Side-chain replacements in a nanobody against a dehydrogenase

The target was 2,3-dihydroxy-2,3-dihydro-phenylpropionate dehydrogenase from Enterobacteriaceae.

Target sequence: MSDLHNESIFITGGGSGLGLALVERFIEEGAQVATLELSAAKVASLRQRFGEHILAVEGNVTCYADYQRAVDQILTRSGKLDCFIGNAGIWDHNASLVNTPAERLETGFHELFNVNVLGYLLGAKACAPALIASEGSMIFTLSMADISSSTLTGA

Starting nanobody, numbered sequentially along the chain: QVQLQESGGGLVQAGESLRLSCAASGGISSLRNMGWFRQAPGKEREFVASISWSSGRSYAMDFVKGRFTISRDNSKNTLYLQMNSLKPEDTAVYYCAAVRKDPSNTWGGGWDYWGQGTQVTVSS

Here is the predicted structure of the unmutated complex.
């Protein structure tokens, strides 16, 4: 009863949160799942938990070469890529508006855009040729950060 | 049991073209993908290109993009690699390989069937 049998899925940020939940579900549905994950500890945890059902690649979603290396490993092992899911992102839910210097806020904003927007663009760029060849798809998760919660804590 | 046999290798000069063939026999209806790998002396085997058995859609790695074209003739069960604008760094043994349809969702094992390889040598 596998709906994703023989599907090759590459998701960014599969080591925690929504990404990990997606990894678990896709493996349950019969997919070959690969992920690009910044944290070596999260990569090790994914390998321990899922064994040969996961292809976990340590790398940075703001680094195009890391995407290329991950796609190369996927294609070397499976010969195709059916779906790319841009999911990695960062949020600063604990930032204190009152206690954070204005310069730090500007720097933090640029960091968020580099991870959240550039990471999706680089992933799409790296995966597009393989996805075109497989007639595959791209999915991008969107986060609705609860900025009001961070503001209400006033920290 | 799928059997793969490469042919068409040889010695060519840089800039010339060569077409490799891979004849497939046996349980061919069980294949998901076919592809080409290569191994230069002293280096690890590397993936070059693949093609879907059913759709005929294909992918080639960036280091050969625009120069190599993988194709398949369903009526002859033959996989091809058209290699244009060959460079000395393309010198390698080229292997045909295939992946069968697999209900398992593991990454282990890699490609299931391999040919014996055909030598391609590109002189400058």
């Amino acid at each position: 009863m596998s709906d994703l049998h023989n599907e090759s899925i590459f998701i960014t940020g599969g080591g925690s949160g929504l990404g990990l939940a997606l990894v678990e579900r896709f493996i349950e549905e019969g997919a070959q799942v690969a992920t690009l994950e910044l944290s070596a500890a999260k990569v090790a945890s994914l390998r321990q938990r899922f064994g040969e059902h996961i292809l976990a690649v340590e790398g940075n979603v703001t680094c195009y070469a890391d995407y290329q290396r991950a796609v190369d490993q996927i294609l070397t092992r499976s010969g195709k890529l059916d779906c790319f899911i841009g999911n990695a992102g960062i949020w600063d839910h604990n930032a204190s508006l009152v206690n954070t210097p204005a310069e730090r806020l500007e720097t933090g904003f640029h960091e968020l855009f580099n991870v959240n927007v550039l990471g999706y663009l680089l992933g799409a760029k790296a995966c597009a040729p393989a996805l075109i060849a497989s007639e595959g798809s791209m999915i991008f998760t969107l986060s609705m950060a609860d900025i009001s919660s961070s503001t209400l804590t006033g920290a | 049991q799928v059997q793969l046999q490469e042919s068409g290798g040889g010695l060519v000069q840089a800039g010339e073209s060569l077409r490799l063939s891979c004849a497939a026999s046996g349980g061919i209806s069980s294949l998901r993908n076919m592809g080409w790998f290569r191994q230069a002396p002293g280096k690890e085997r590397e993936f070059v290109a693949s093609i879907s058995w059913s759709s005929g859609r294909s992918y080639a790695m960036d280091f050969v993009k625009g120069r190599f074209t993988i194709s398949r003739d369903n009526s002859k069960n033959t996989l091809y690699l058209q290699m244009n604008s060959l460079k000395p760094e393309d010198t390698a043994v080229y292997y045909c390989a295939a992946v069968r349809k697999d209900p398992s969702n593991t990454w282990g094992g890699g490609w299931d069937y391999w040919g014996q390889g055909t030598q391609v040598t590109v002189s400058s």

All structures and binding outcomes here were predicted by computation, and none was measured.

The first variant made the replacement P103G in the binder's CDR3, where proline had no lasting contact with the target. It was predicted to bind more tightly and became the parent sequence. The backbone of G103 hydrogen-bonded to target H5, perhaps because glycine gave this version of the loop the freedom to reach it.

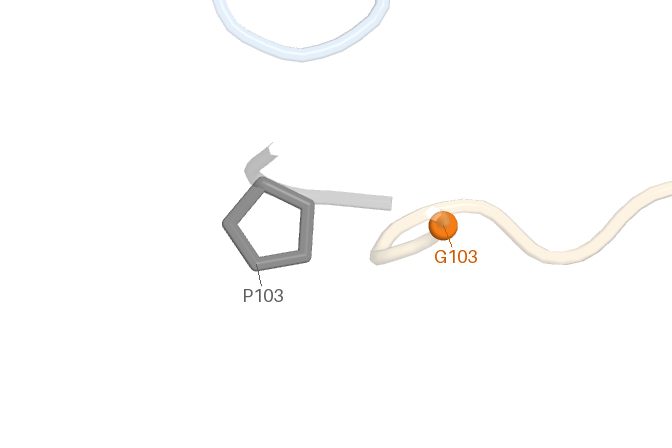
P103G, with no target residue near enough to draw; in close-ups, old side chains are gray, new ones orange and target residues blue. These views use one predicted model apiece and draw its polar contacts as dashes; some don't hold up in repeat predictions, and the text doesn't count them.

R32T in CDR1 was combined with R100L and W107M in CDR3. Binder R32 had lain against target N6 and K80 and hydrogen-bonded to the S78 backbone, while R100 only grazed N6. W107 had nestled among target Q32, V33, A34, H53, I54, L55, I74 and R77, hydrogen-bonding to the backbones of V33 and E52. Predicted binding was far weaker, and no reliable complex emerged. Losing the tryptophan was a plausible cause, but the three effects could not be separated.

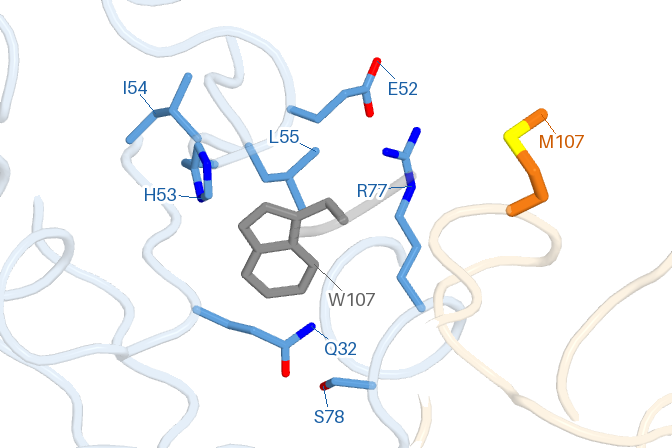
W107M overlaid on the parent's pose, with target Q32, E52, H53, I54, L55, R77 and S78.

N33R replaced a CDR1 asparagine that brushed target G79 and K80. This variant was predicted to bind worse. The arginine rested against K80, and neighboring binder R32 lost its hydrogen bond to target S78. Another long, positive side chain may have crowded that spot.

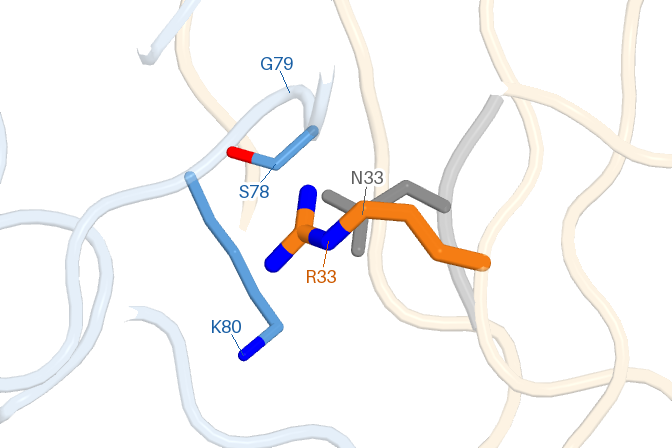
N33R beside target S78, G79 and K80.

In CDR3, T106K changed a threonine that leaned on target E52 and H53 and hydrogen-bonded through its backbone to Q32. The prediction was for weaker binding. Lysine kept all these contacts, so they left the decline unexplained; it formed no salt bridge with E52.

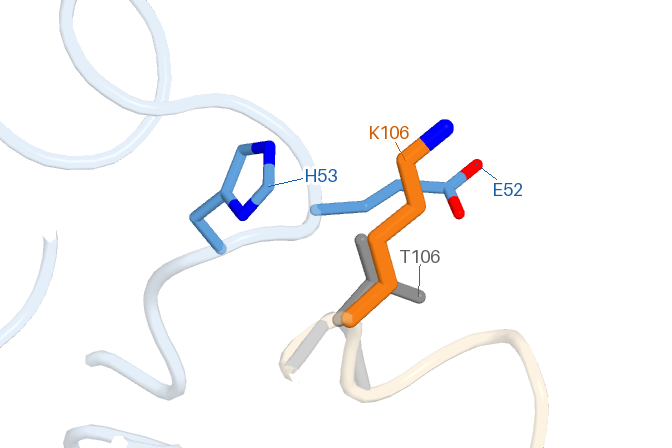
T106K beside target E52 and H53.

G108D added a side chain to a CDR3 glycine whose backbone hydrogen-bonded to target E52. Predicted binding was about the same, and the parent sequence was kept. Aspartate touched E52 but lacked the hydrogen bond and brought like charges together, so gains and costs may have canceled.

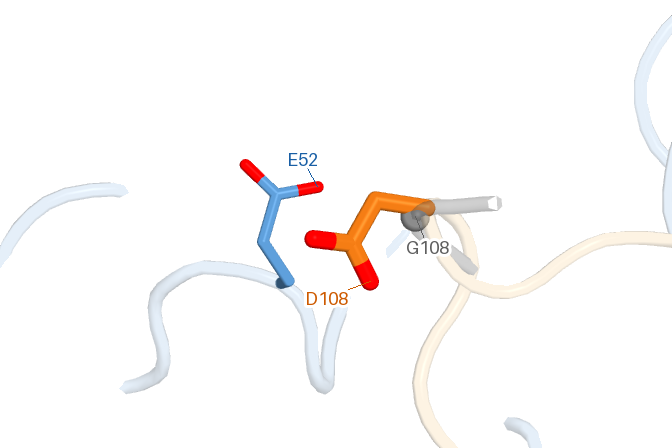
G108D beside target E52.

Three CDR3 replacements came together in S104V, W107E and G110K. Binder S104 and G110 had only skimmed target Q32 and R77, respectively, whereas W107 filled its largely hydrophobic pocket. The variant was predicted to bind far worse and had no dependable placement on the target. Burying a charged glutamate would probably be costly, although the other replacements could have contributed.

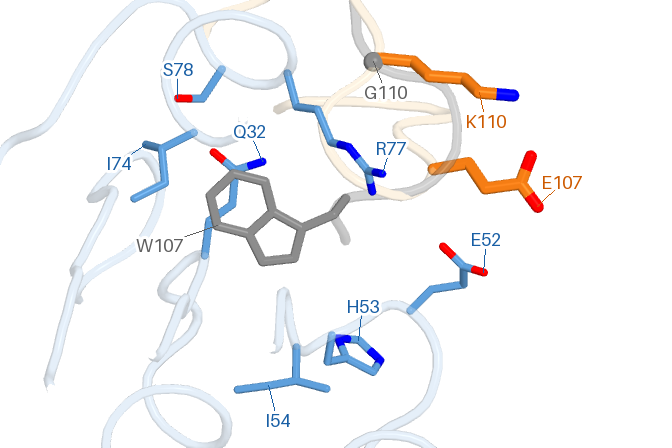
W107E and G110K overlaid on the parent's pose, with target Q32, E52, H53, I54, I74, R77 and S78.

W107F altered only the tryptophan in that pocket. Binding was predicted to be much weaker, with no credible complex. Phenylalanine is aromatic too, but it is smaller and lacks the indole NH that could bond to the backbone of target V33. The pocket therefore seemed to need tryptophan's size, its hydrogen bond or both.

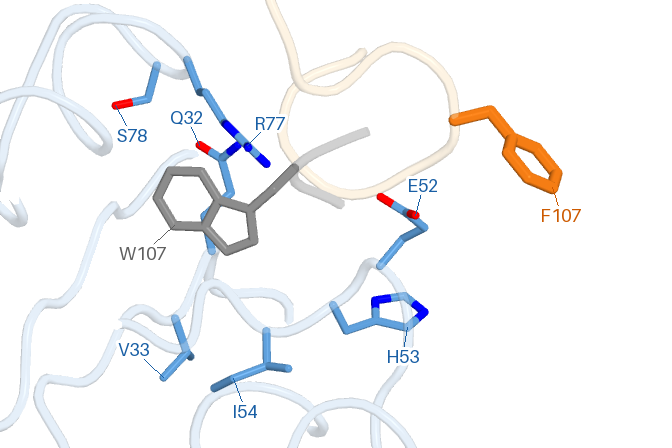
W107F overlaid on the parent's pose, with target Q32, V33, E52, H53, I54, R77 and S78.

Another variant joined R57Y in CDR2 with N105L and G108A. Binder R57 had touched target A133 and formed a salt bridge with E135. N105 had hydrogen-bonded to target I27, A31 and H53, and G108 to E52. The combination was predicted to bind far more weakly, and its position on the target was uncertain. Removing the salt bridge and several hydrogen bonds at once may have been too much, but no single replacement could be blamed.

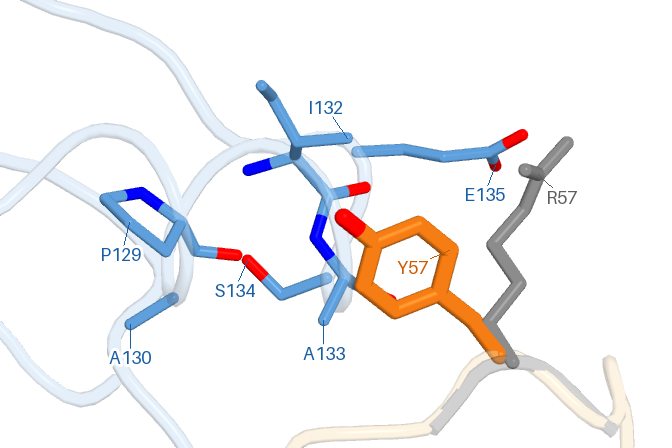
R57Y overlaid on the parent's pose, with target P129, A130, I132, A133, S134 and E135.

G110L put leucine in place of the CDR3 glycine that skimmed target R77. Tighter binding was predicted, making this the new parent sequence. Leucine settled against target Q32, R77 and S78, apparently filling space that glycine had left empty. Binder R32 also gained a hydrogen bond to target Q32, and N33 one to the S78 backbone, although N105 lost its bonds to I27 and A31.

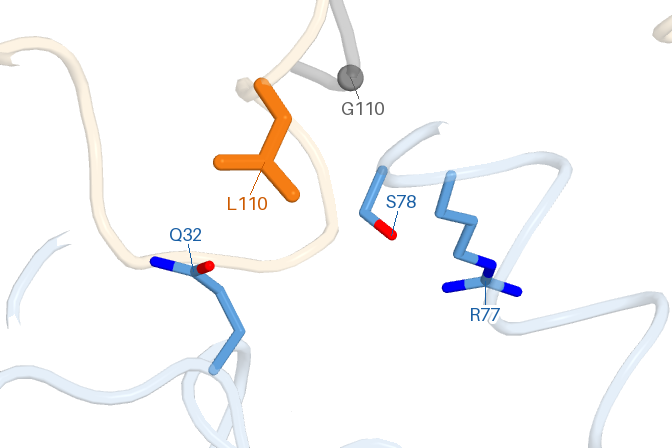
G110L with target Q32, R77 and S78.

N105R changed a binder asparagine that by then only lightly touched target I27, G30, A31, Q32 and H53. Predicted binding hardly moved, and the replacement was not kept. Arginine lay against G30, suggesting that this edge had room for a long side chain but offered little reward.

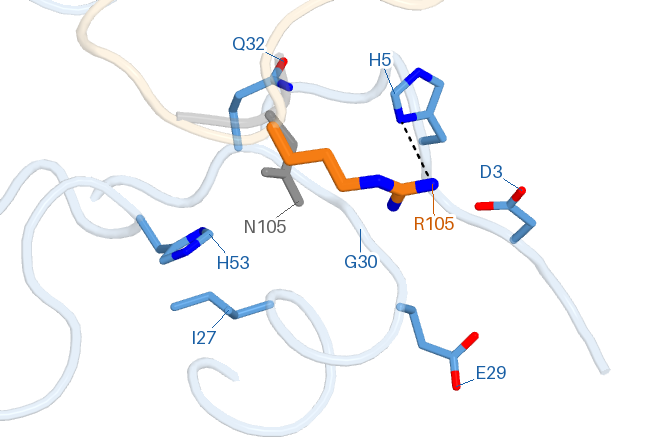
N105R among target D3, H5, I27, E29, G30, Q32 and H53.

Y59S shortened a CDR2 tyrosine that spanned target L75, P129 and A130. This variant was predicted to bind much worse. Serine reached only L75, and binder N33, F47 and W111 lost contacts with target S78 or G79. The broad ring had probably covered a nonpolar patch and steadied this side of the interface.

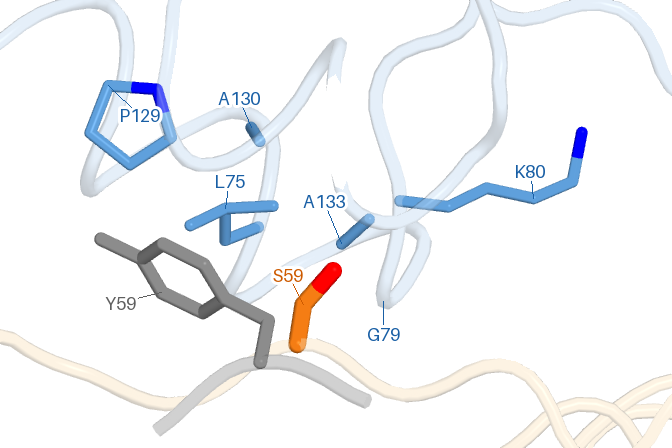
Y59S with target L75, G79, K80, P129, A130 and A133.

D102N, G103P and G108D were made together in CDR3. Binder D102 had grazed target H5 and N6, the G103 backbone had bonded to H5, and G108 no longer had a stable contact. The variant was predicted to bind better and became the parent sequence. N102 hydrogen-bonded to target N6 through both backbone and side chain, the restored P103 made only glancing contacts, and D108 lay against E52. Binder S104 and N105 gained hydrogen bonds while K101 lost its own. The neutral amide may have suited N6, but D102N was never tested alone, so the gain belonged to the combination.

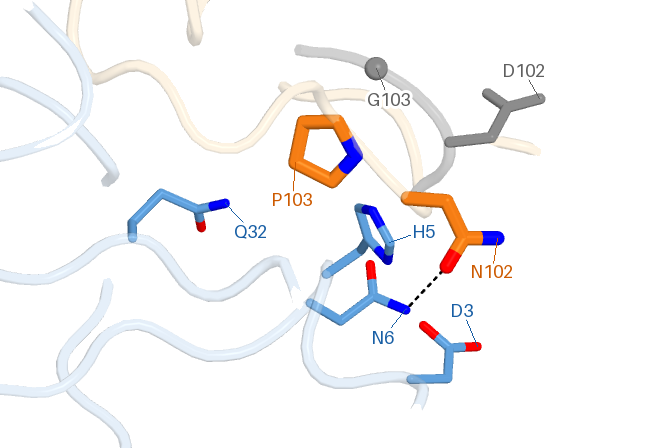
D102N and G103P with target D3, H5, N6 and Q32.

N33R was tried on this parent sequence, where the asparagine hydrogen-bonded to the backbone of target S78. Much weaker binding was predicted. Arginine again lay against K80, its position no longer bonding to S78, and binder R32 lost hydrogen bonds to target N6, Q32 and S78. The penalty was probably larger than before because there was now a richer network to disturb.

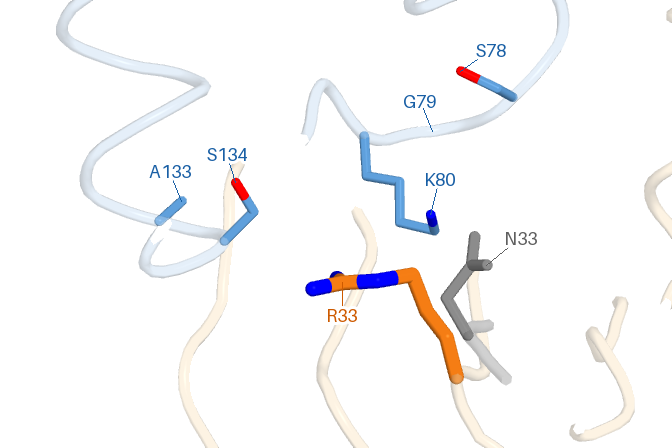
N33R with target S78, G79, K80, A133 and S134.

L31I exchanged a CDR1 leucine that had no persistent target contact. It left predicted binding essentially unchanged and was not carried forward. Isoleucine also stayed clear of the target, which likely explained the indifference.

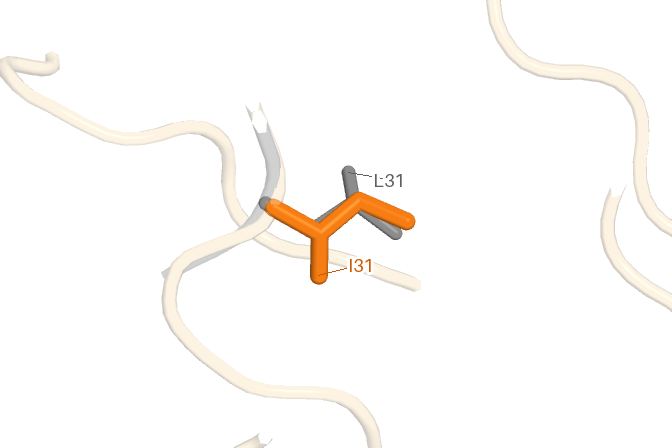
L31I, with no target residue near enough to draw.

R32D reversed the charge of the binder arginine that hydrogen-bonded to target N6, Q32 and S78 and lay close to the positive K80. The variant was predicted to bind far worse. Aspartate scarcely reached N6 or K80, and binder N33 and N102 lost hydrogen bonds too. Arginine's reach and hydrogen-bond donors seemed to matter more than any repulsion from K80.

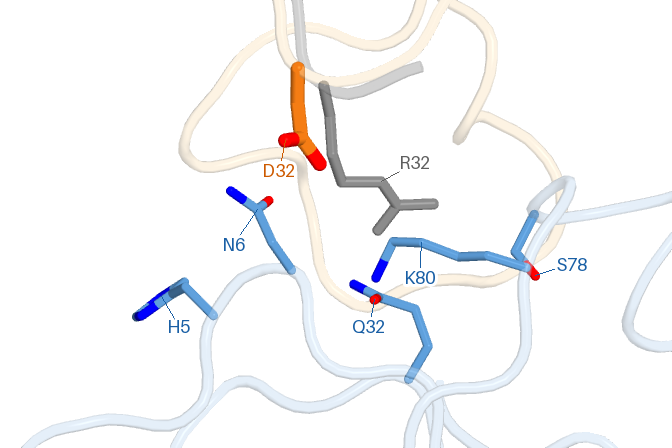
R32D with target H5, N6, Q32, S78 and K80.

P103H replaced the CDR3 proline that brushed target H5, N6 and Q32. Binding was predicted to weaken. Histidine made no firm contact, and the surrounding hydrogen bonds shifted, with binder R32 and S104 losing theirs to target Q32 while T106 gained one. Loop shape may have mattered more here than side-chain contact.

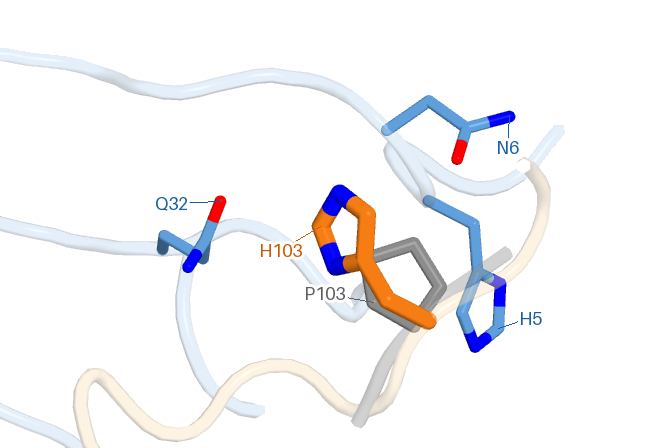
P103H with target H5, N6 and Q32.

I28T, L31I and N33R were combined in CDR1. Of the old residues, only N33 had a steady contact, its hydrogen bond to target S78. This variant was predicted to bind much more weakly. T28 and I31 stayed off the target, R33 met K80, and binder R32 lost the same hydrogen bonds as with N33R alone, which made that replacement the likely cause.

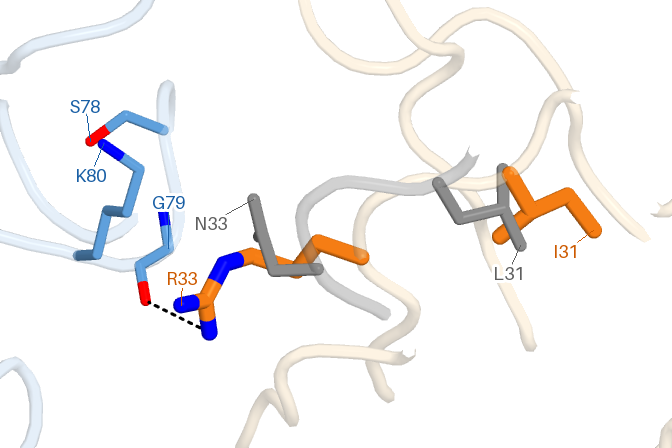
N33R and L31I with target S78, G79 and K80.

The best design overall differed from the start by D102N, G108D and G110L, with position 103 back at proline. It was predicted to bind far more tightly than the starting nanobody, and its interface was modelled with confidence.

Final sequence: QVQLQESGGGLVQAGESLRLSCAASGGISSLRNMGWFRQAPGKEREFVASISWSSGRSYAMDFVKGRFTISRDNSKNTLYLQMNSLKPEDTAVYYCAAVRKNPSNTWDGLWDYWGQGTQVTVSS

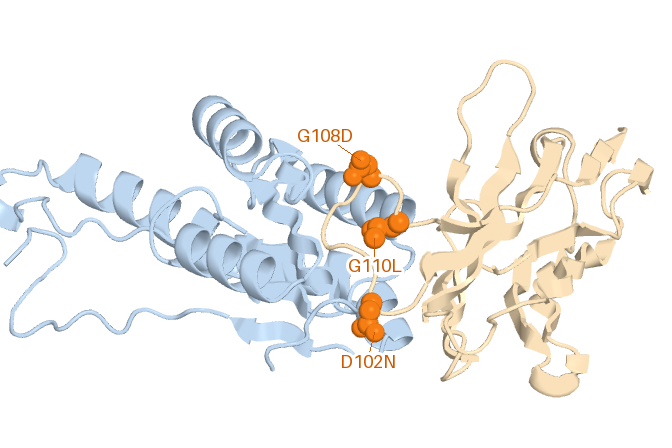
The final complex, with the target pale blue, the binder pale orange and side chains that differ from the start as orange spheres.

The predictions favored a binder with tryptophan at 107, filling the pocket around target V33, I54, L55 and I74, and tyrosine at 59, covering target L75, P129 and A130. They favored arginine at 32 and asparagine at 33 to hydrogen-bond around target S78, and leucine at 110 to fill the space beside target Q32 and S78. Binder N102, bonding to target N6, was supported only in combination with P103 and D108. The salt bridge from binder R57 to target E135 and the framework contacts of F47 and M61 persisted, but were never tested individually.

The predictions argued against shrinking binder W107 or Y59, making position 32 acidic, or placing arginine at 33 beside target K80. Lysine at 106 and histidine at 103 carried smaller predicted penalties, while binder positions 31, 105 and 108 tolerated the single replacements tried.